# Editing a minibinder against the Rubisco small subunit

The starting design was a helical minibinder of 94 residues that lay with helices 1 and 3 against a largely loop-built surface of ribulose bisphosphate carboxylase small subunit 1 from Hydrogenovibrio marinus. All structures and effects on binding were computed, not measured.

Target sequence: MSQELDYPSSLSAPTSRKAETFSYLPKMTTDQIKAQVEYIISKGWNPAIEHSEPENAFSYYWYMWKLPMFGDTDANVVLAEVDACIKANPNNHVRLIGYDNYAQSQGANMLVKRGDM

Starting design: GGNFDADNLESEEEAEEYLEDIINFAEYVLRNLFRALREGDKDAIRHYIHNLEVIIEELEKLLKSKYLKPKSKKIVRLIIRFLRYVIRQAERAL

This is the structural model for those sequences.
């Protein structure tokens, strides 16, 4: 079964996606976020973090927080960067991306923090 | 450093610092590219794609450098591959 999800990403054209509200997505606990980070790392994907104002999330590309994390990646380092992104952008949605750099495609994409509407 | 020319490196310390400088510039370019994509500003998109191409050229020179650590070269290859993907995706907006 494919683990690729049809999520919007910073590199996808926003006009090709149906609008959705993030209010329907379950909130993730820290342990659940860590498990997703470990999954991304186990697949050999590069973790990346994106954020966007909630009002722009369905209409525009999201901002990338720095670069994807290449090299030896510790799940706790990824969690620290998620926290840093949240602190720097406290009103924004924040999502975790697993980039499959070999296939040059998005392997995983999930919201980890809902922003303020 | 104000010189983005990998051919002038004289030590491992200089090569690693140069890589850090290129990475910081890439982050700046990507922030502006994504802003340009959100605004639909095609002239800016072309401008920042060109900047990514220059960054890729400098990273390719670093791969040939005798001064860059092998571990850092592995990271550089991943960055180049990612930046090429970004360029292809951004070109779709043109």
């Amino acid at each position: 079964m494919s683990q690729e999800l049809d999520y919007p990403s910073s590199l996808s054209a926003p006009t090709s996606r149906k609008a959705e509200t993030f209010s329907y997505l379950p909130k993730m606990t820290t342990d659940q976020i860590k498990a997703q980070v470990e999954y991304i790392i186990s697949k050999g994907w590069n973790p990346a973090i994106e954020h966007s104002e909630p009002e722009n999330a369905f209409s525009y590309y999201w901002y990338m927080w720095k670069l994807p994390m290449f090299g030896d990646t510790d799940a706790n380092v990824v969690l620290a960067e998620v926290d840093a992104c949240i602190k720097a952008n406290p009103n924004n949605h924040v999502r975790l991306i697993g980039y499959d750099n070999y296939a040059q495609s998005q392997g995983a994409n999930m919201l980890v923090k809902r922003g303020d509407m | 450093g104000g010189n983005f020319d990998a051919d002038n490196l004289e030590s491992e310390e200089e090569a690693e610092e140069y890589l850090e400088d290129i990475i910081n510039f890439a982050e700046y370019v990507l922030r502006n590219l994504f802003r340009a994509l959100r605004e639909g500003d095609k002239d800016a998109i072309r401008h920042y794609i060109h900047n990514l191409e220059v960054i890729i050229e400098e990273l390719e020179k670093l791969l040939k450098s005798k001064y860059l650590k092998p571990k850092s070269k592995k990271i550089v290859r991943l960055i180049i591959r990612f930046l090429r993907y970004v360029i292809r995706q951004a070109e779709r907006a043109l």

On binder helix 1, Glu27, Phe34, Leu37 and Arg38 lined the target loop running from Tyr61 to Leu67, and Arg38 formed a salt bridge with target Glu53. On helix 3, Leu78, Ile79 and Phe82 gathered around target Phe70, while the binder's Arg81, Tyr85 and Arg88 met target Gln104. Each variant was made from the working design, meaning the best one up to that point.

Variant 1. Y85V left the ranking about the same and was not kept. Binder Tyr85 had rested against target Leu11, Tyr99 and Gln104, whereas the shorter valine reached only Gln104. Nearby hydrogen bonds were both lost and gained, so the contacts did not clearly explain why the smaller side chain was tolerated.

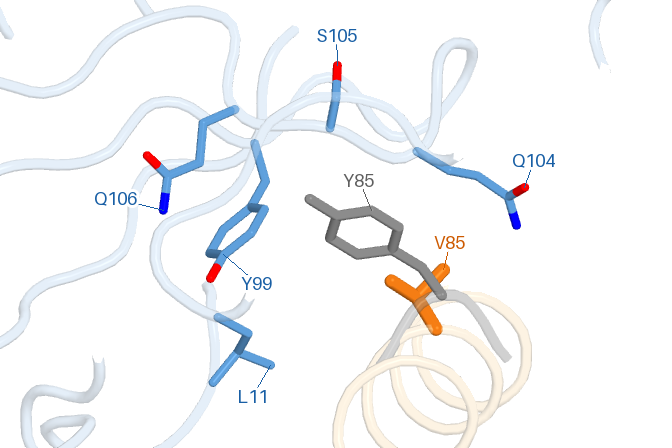
Y85V beside target Leu11, Tyr99 and Gln104, with the old side chain in gray, the new one in orange and target residues in blue. Throughout, dashed lines are the polar contacts of just the one model drawn; some don't hold up in repeat predictions, and the text doesn't count them.

Variant 2. I75W+Y85T ranked worse and was dropped. Tryptophan lay against target Phe70, which isoleucine had only grazed. Threonine hydrogen-bonded to target Tyr99 and Gln104 but no longer reached Leu11. Either the bulk at binder position 75 or the loss of the ring at 85 could have been responsible.

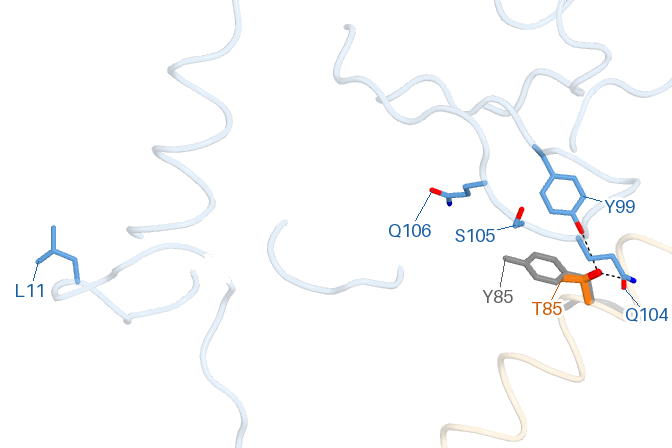
Y85T with target Leu11, Tyr99 and Gln104.

Variant 3. With E27D+L37F+Q89Y the modelled interaction got weaker, and the starting design stayed. The new tyrosine spread over target Asp6, Tyr7, Pro8, Tyr60 and Tyr61, and phenylalanine preserved the contact with Tyr61. However, the shorter aspartate scarcely reached target Lys66 and Leu67, and binder Arg38 lost its hydrogen bond to the target Tyr61 backbone. These losses may have outweighed the added aromatic surface.

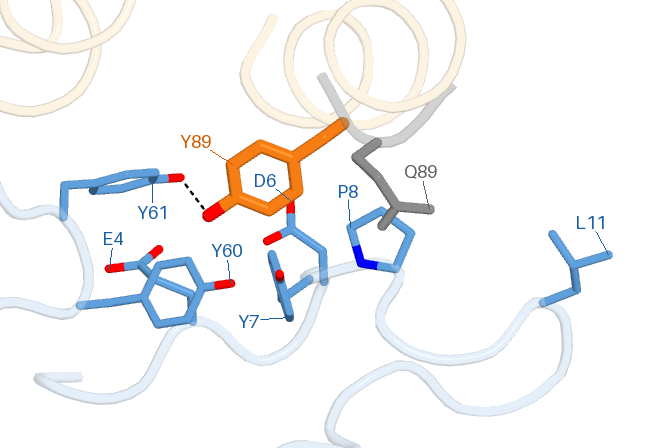
Q89Y with target Asp6, Tyr7, Pro8, Tyr60 and Tyr61.

Variant 4. L78K was predicted to boost binding and gave the new working design. Like leucine, lysine leaned on target Phe70 and hydrogen-bonded through its backbone to target Asn101, while binder Ile75 settled against target Gly71. The contacts changed little, but lysine plausibly suited this spot by offering the ring a hydrocarbon stem that ends in a polar tip.

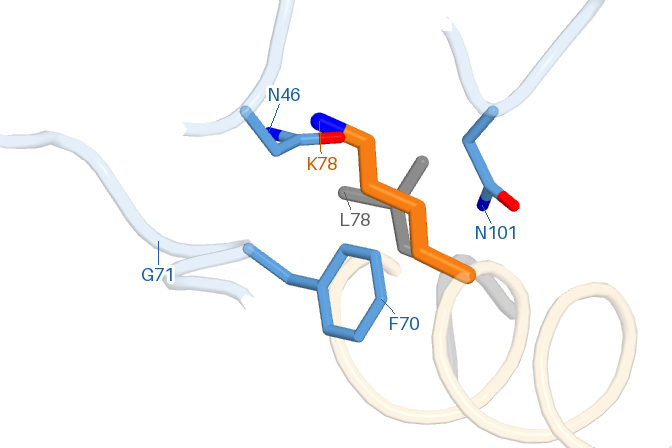
L78K with target Phe70, Gly71 and Asn101.

Variant 5. The predicted effect of E10K+F34A+V86L was positive, and all three edits were carried forward. Binder Phe34 had touched target Ser10, whereas alanine sat against target Tyr63. Binder positions 10 and 86 made no lasting contact before or after. A small residue at 34 may have fitted the target loop more easily, though its share could not be separated from the others.

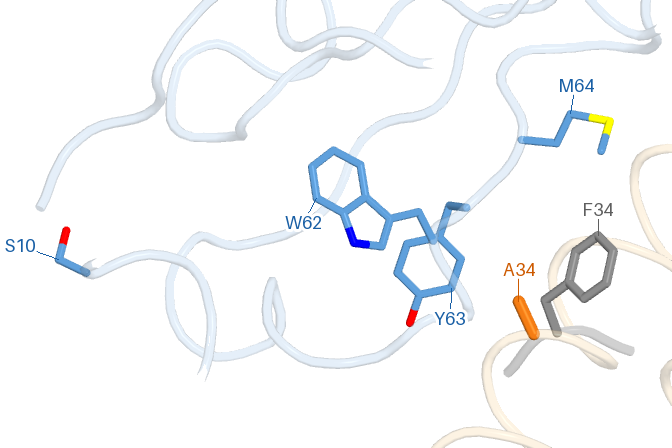
F34A with target Ser10, Trp62, Tyr63 and Met64.

Variant 6. E60K+S65N+L86I made no appreciable difference to the ranking and was set aside. None of these positions engaged the target with either side chain, which probably explained the tolerance despite some shifts in contacts elsewhere.

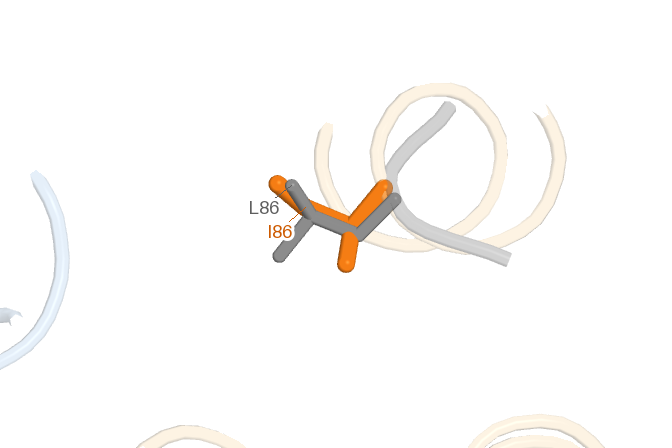
L86I, with no target residue near enough to draw.

Variant 7. R81F was predicted to diminish binding and was not adopted. Arginine had hydrogen-bonded to the backbone of target Asn101 and Tyr102. Phenylalanine lay against both and kept the bond from its own backbone to target Gln104, but its ring had no donor groups. As a lone edit, it suggested that packing could not replace arginine's polar bonds here.

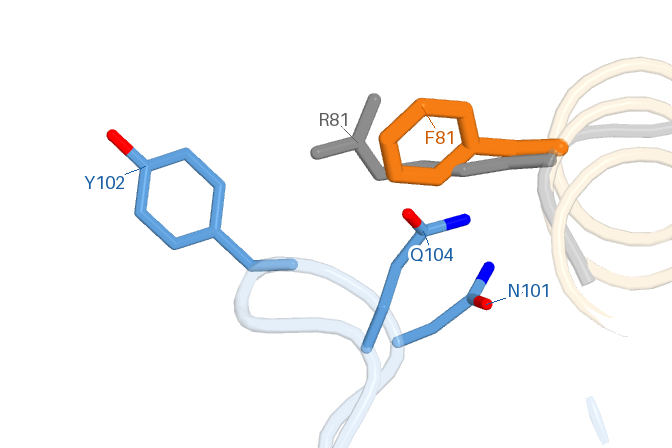
R81F with target Asn101, Tyr102 and Gln104.

Variant 8. Y85V, now made in the updated working design, ranked worse and was discarded. Tyrosine had rested on target Tyr99 and Gln104, but valine found no stable partner and the binder sat differently on the target. The contrast with variant 1 suggested that the cost of losing this ring depended on the rest of the sequence.

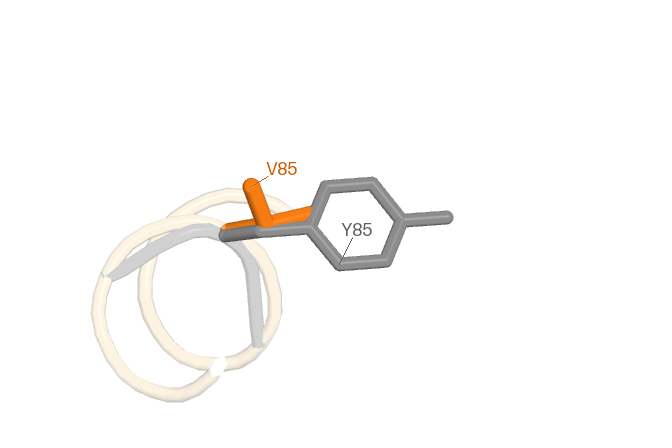
Y85V, with the old binder laid onto the new pose and no target residue close enough to show.

Variant 9. L37S+I75Q made the modelled interaction far weaker and was rejected. Binder Leu37 had covered target Tyr61, and binder Ile75 had met target Phe70 and Gly71. Neither polar replacement held those contacts, and the binder changed its placement. Removing hydrophobic support from both contacting helices at once was a likely cause.

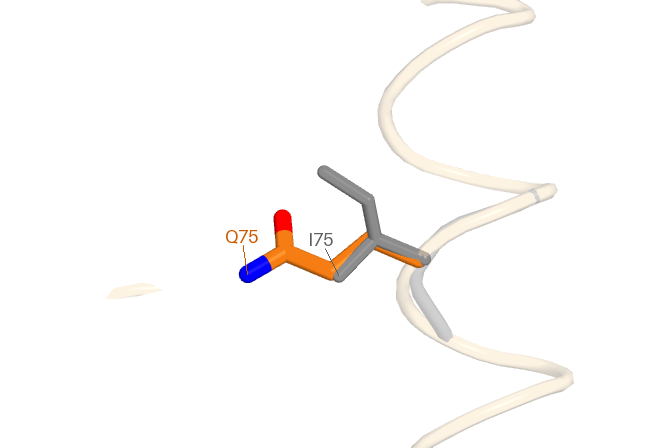
I75Q, with the old binder overlaid on the new pose and no target residue within drawing range.

Variant 10. A34F+R38W+K78V ranked far worse, leaving the working design in place. Phenylalanine touched target Trp62, Tyr63 and Met64, but tryptophan retained only target Asn56, giving up arginine's salt bridge to Glu53 and hydrogen bonds to Ser52 and the Tyr61 backbone. Valine stayed on target Phe70 without the hydrogen bond that lysine had by then made to that residue's backbone. The lost polar bonds offered a plausible explanation, although no single edit could be blamed.

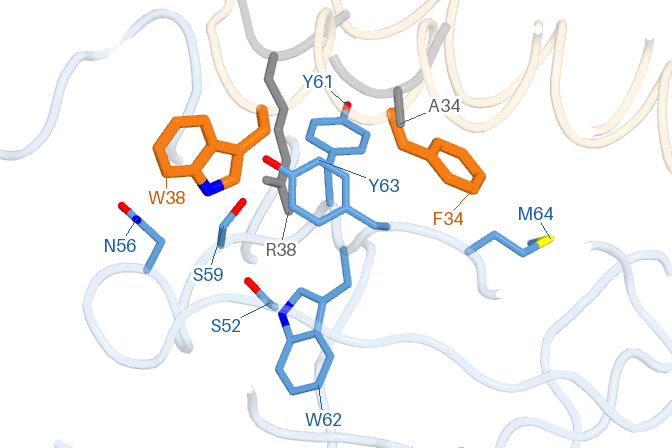
R38W and A34F with target Asn56, Tyr61, Trp62, Tyr63 and Met64.

Variant 11. The predicted effect of R38Y+I79V+F82W was roughly neutral, and the edits were not kept. The binder took up another pose in which all three positions lost their partners, including target Glu53, Tyr61 and Phe70. The contacts did not explain the unchanged ranking, which said little about how these side chains would fare in the original pose.

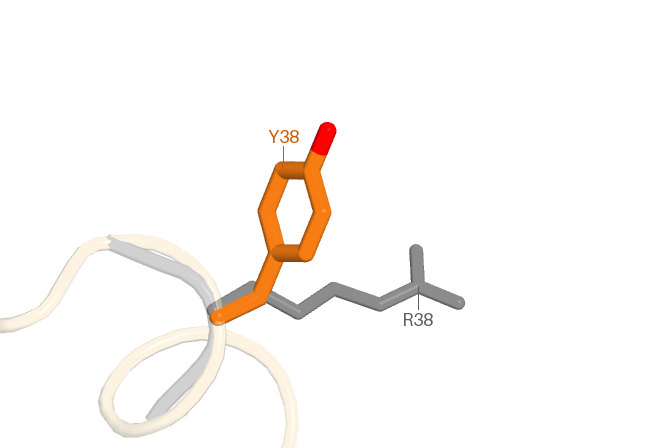
R38Y, with the old binder superposed on the new pose and no target residue near enough to draw.

Variant 12. A34T+Q89K strengthened the modelled interaction and became the working design. Threonine kept alanine's contact with target Tyr63 and added Tyr61, perhaps filling a little spare room. Binder position 89 had no consistent partner as either glutamine or lysine in this comparison, but a contribution from the added charge could not be excluded.

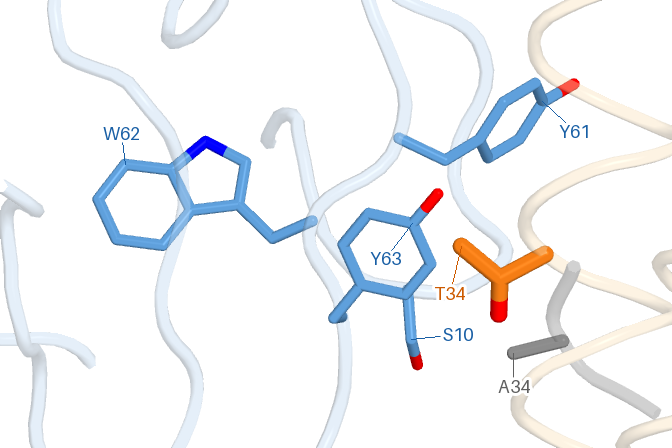
A34T with target Tyr61, Trp62 and Tyr63.

Variant 13. N24A+R38H+R84Q was expected to help slightly and was carried forward. Histidine gave up the salt bridge to target Glu53, yet kept the hydrogen bond to the target Tyr61 backbone and nestled against Asn56 and Tyr63. Binder Gln84 added a hydrogen bond to target Gln104, while binder position 24 stayed out of contact. The salt bridge therefore appeared dispensable in this combination.

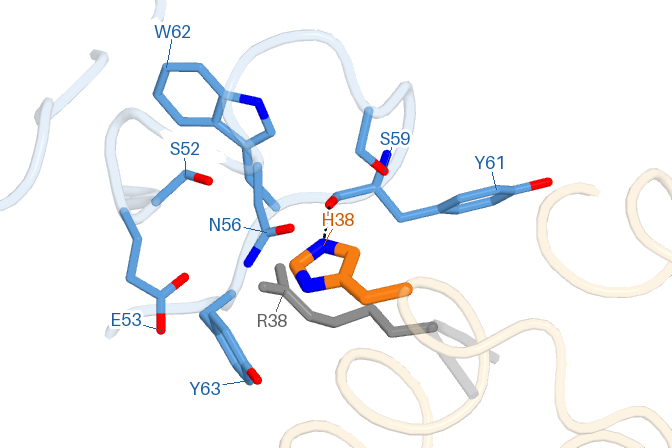
R38H with target Glu53, Asn56, Tyr61 and Tyr63.

Variant 14. I23V+L63A+R92K ranked about level with the working design and was not retained. Valine preserved the contact with target Leu67, and binder position 63 remained off the interface. Binder Arg92 had hydrogen-bonded to target Tyr60, whereas lysine bonded to the target Leu11 backbone, possibly an even trade.

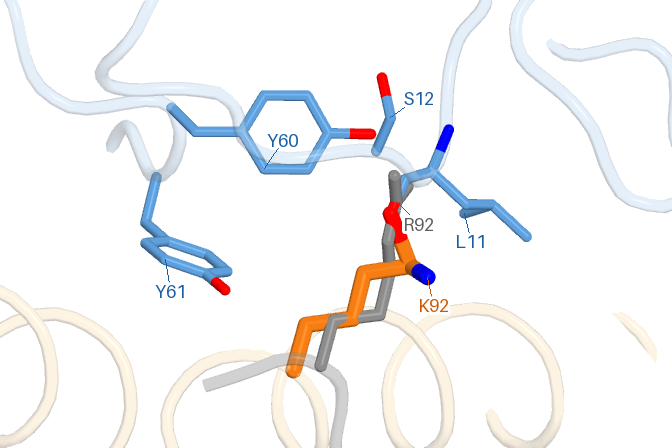
R92K with target Leu11, Ser12, Tyr60 and Tyr61.

Variant 15. N32E+E91R+R92K was expected neither to help nor to hurt, so the working design stood. Binder positions 32 and 91 had no regular partners. This time binder Lys92 gave up target Tyr60 and lay near the like-charged target Lys18, further suggesting that arginine's contact was not essential.

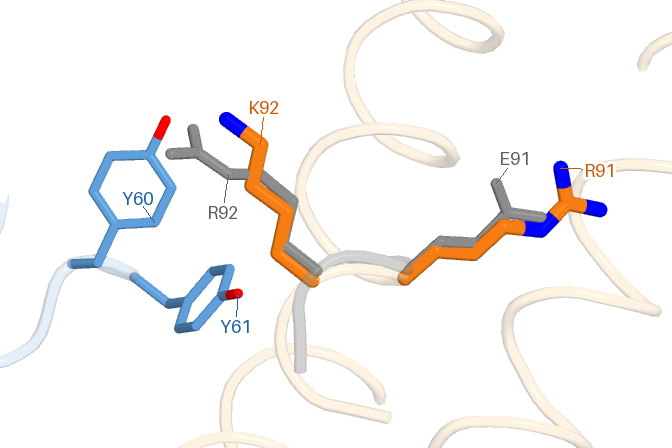
R92K and E91R with target Tyr60 and Tyr61.

Variant 16. The reversal H38R left predicted binding essentially unchanged, and histidine stayed. Arginine regained the salt bridge to target Glu53 and the hydrogen bond to target Ser52. Both side chains bonded to the target Tyr61 backbone and lay against Tyr63, so these shared features may have mattered more than charge.

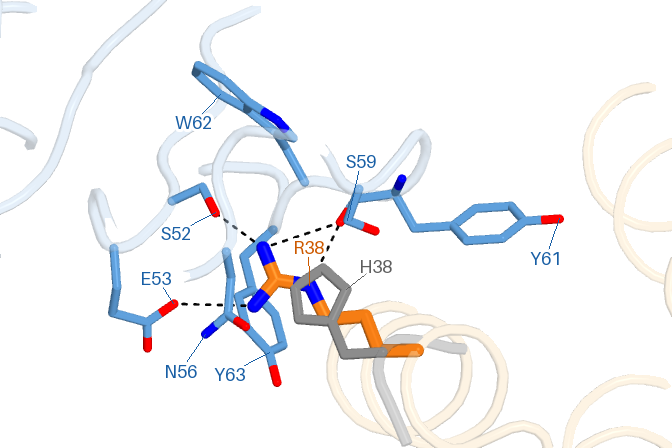
H38R with target Ser52, Glu53, Tyr61 and Tyr63.

Variant 17. L19F had little predicted effect and was left out. Neither side chain engaged the target. Backbone hydrogen bonds from binder Arg81 and Phe82 to target Tyr99 disappeared, apparently at little cost.

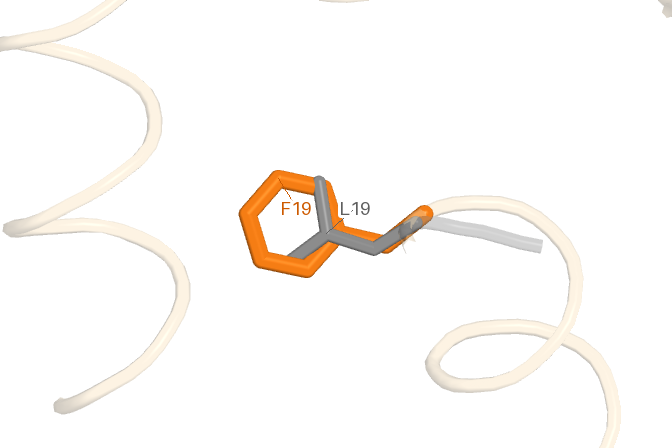
L19F, with no target residue close enough to show.

Variant 18. L37Y+K78L+Y85P was expected to hurt and was dropped. Tyrosine extended from target Tyr61 to Pro14 and Tyr60, but leucine lost lysine's hydrogen bond to the target Phe70 backbone. Proline kept target Gln104 while losing Tyr99 and Ser105, and, lacking a backbone amide hydrogen, may also have strained binder helix 3. The result agreed with variant 4's preference for lysine, without isolating it.

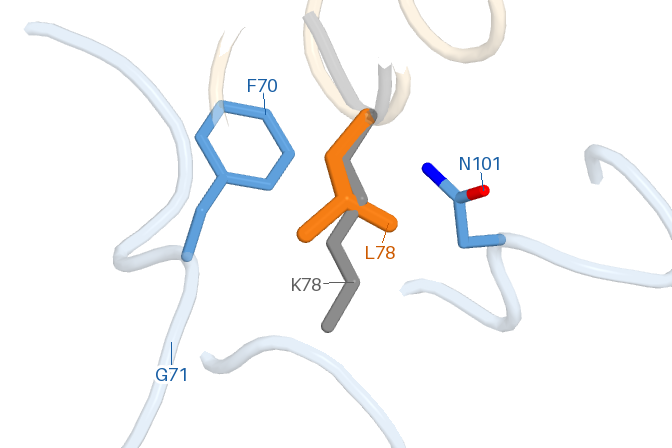
K78L with target Phe70, Gly71 and Asn101.

Variant 19. For R35V+K89T+A90M the predicted effect was slightly negative, and the edits were not taken up. In the working design, binder Lys89 now lay along target Tyr60 and Tyr61, despite the nearby positive charge of target Arg95. Threonine only brushed target Ser10 and Tyr61, and methionine's closer contact with Tyr61 may not have made up for this. Binder position 35 skimmed target Tyr63 either way.

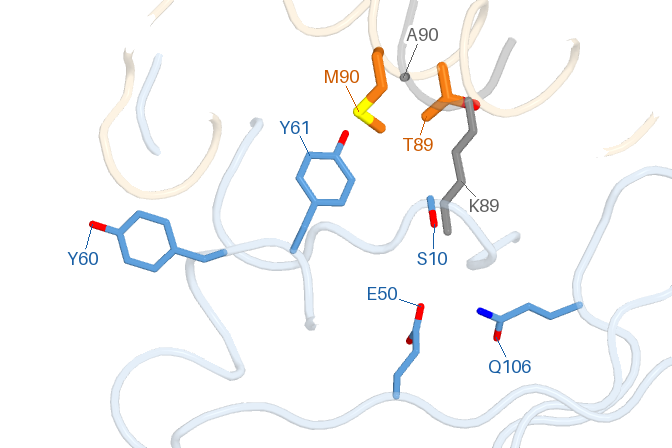
K89T and A90M with target Ser10, Tyr60 and Tyr61.

The best design overall was variant 13, which differed from the start by E10K+N24A+F34T+R38H+L78K+R84Q+V86L+Q89K. It ranked far better than the starting design, and its interface was predicted with confidence.

Final design: GGNFDADNLKSEEEAEEYLEDIIAFAEYVLRNLTRALHEGDKDAIRHYIHNLEVIIEELEKLLKSKYLKPKSKKIVRKIIRFLQYLIRKAERAL

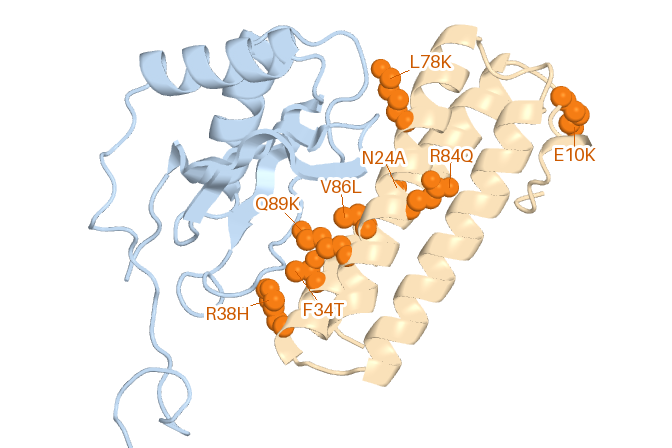
The final complex, with the target in pale blue, the binder in pale orange and side chains that differ from the start as orange spheres.

On binder helix 1, the predictions favored a close fit to the target's aromatic stretch from Tyr61 to Tyr63. That meant a small residue such as threonine at binder position 34, a hydrophobic leucine at 37, and histidine or arginine at 38 to hydrogen-bond to the target backbone. Binder Ile23 and Glu27 covered target Leu67. Apart from the comparison of histidine with arginine, these preferences rested on combined edits.

On binder helix 3, they favored lysine at 78 beside target Phe70, arginine at 81 to bond to the backbone of target Asn101 and Tyr102, and, in the later designs, tyrosine at 85 against target Tyr99 and Gln104. Binder Ile79 and Phe82 supplied hydrophobic contact with target Phe70, though neither was edited alone. The binder's polar Gln84 and Arg88 bonded to target Gln104, and its long Lys89 side chain reached target Tyr60 and Tyr61. The predictions generally disfavored trading hydrogen bonds to the target backbone for hydrophobic bulk, making binder positions 37 and 75 polar together, or shrinking position 85, and added aromatic contact was no guarantee of a better design.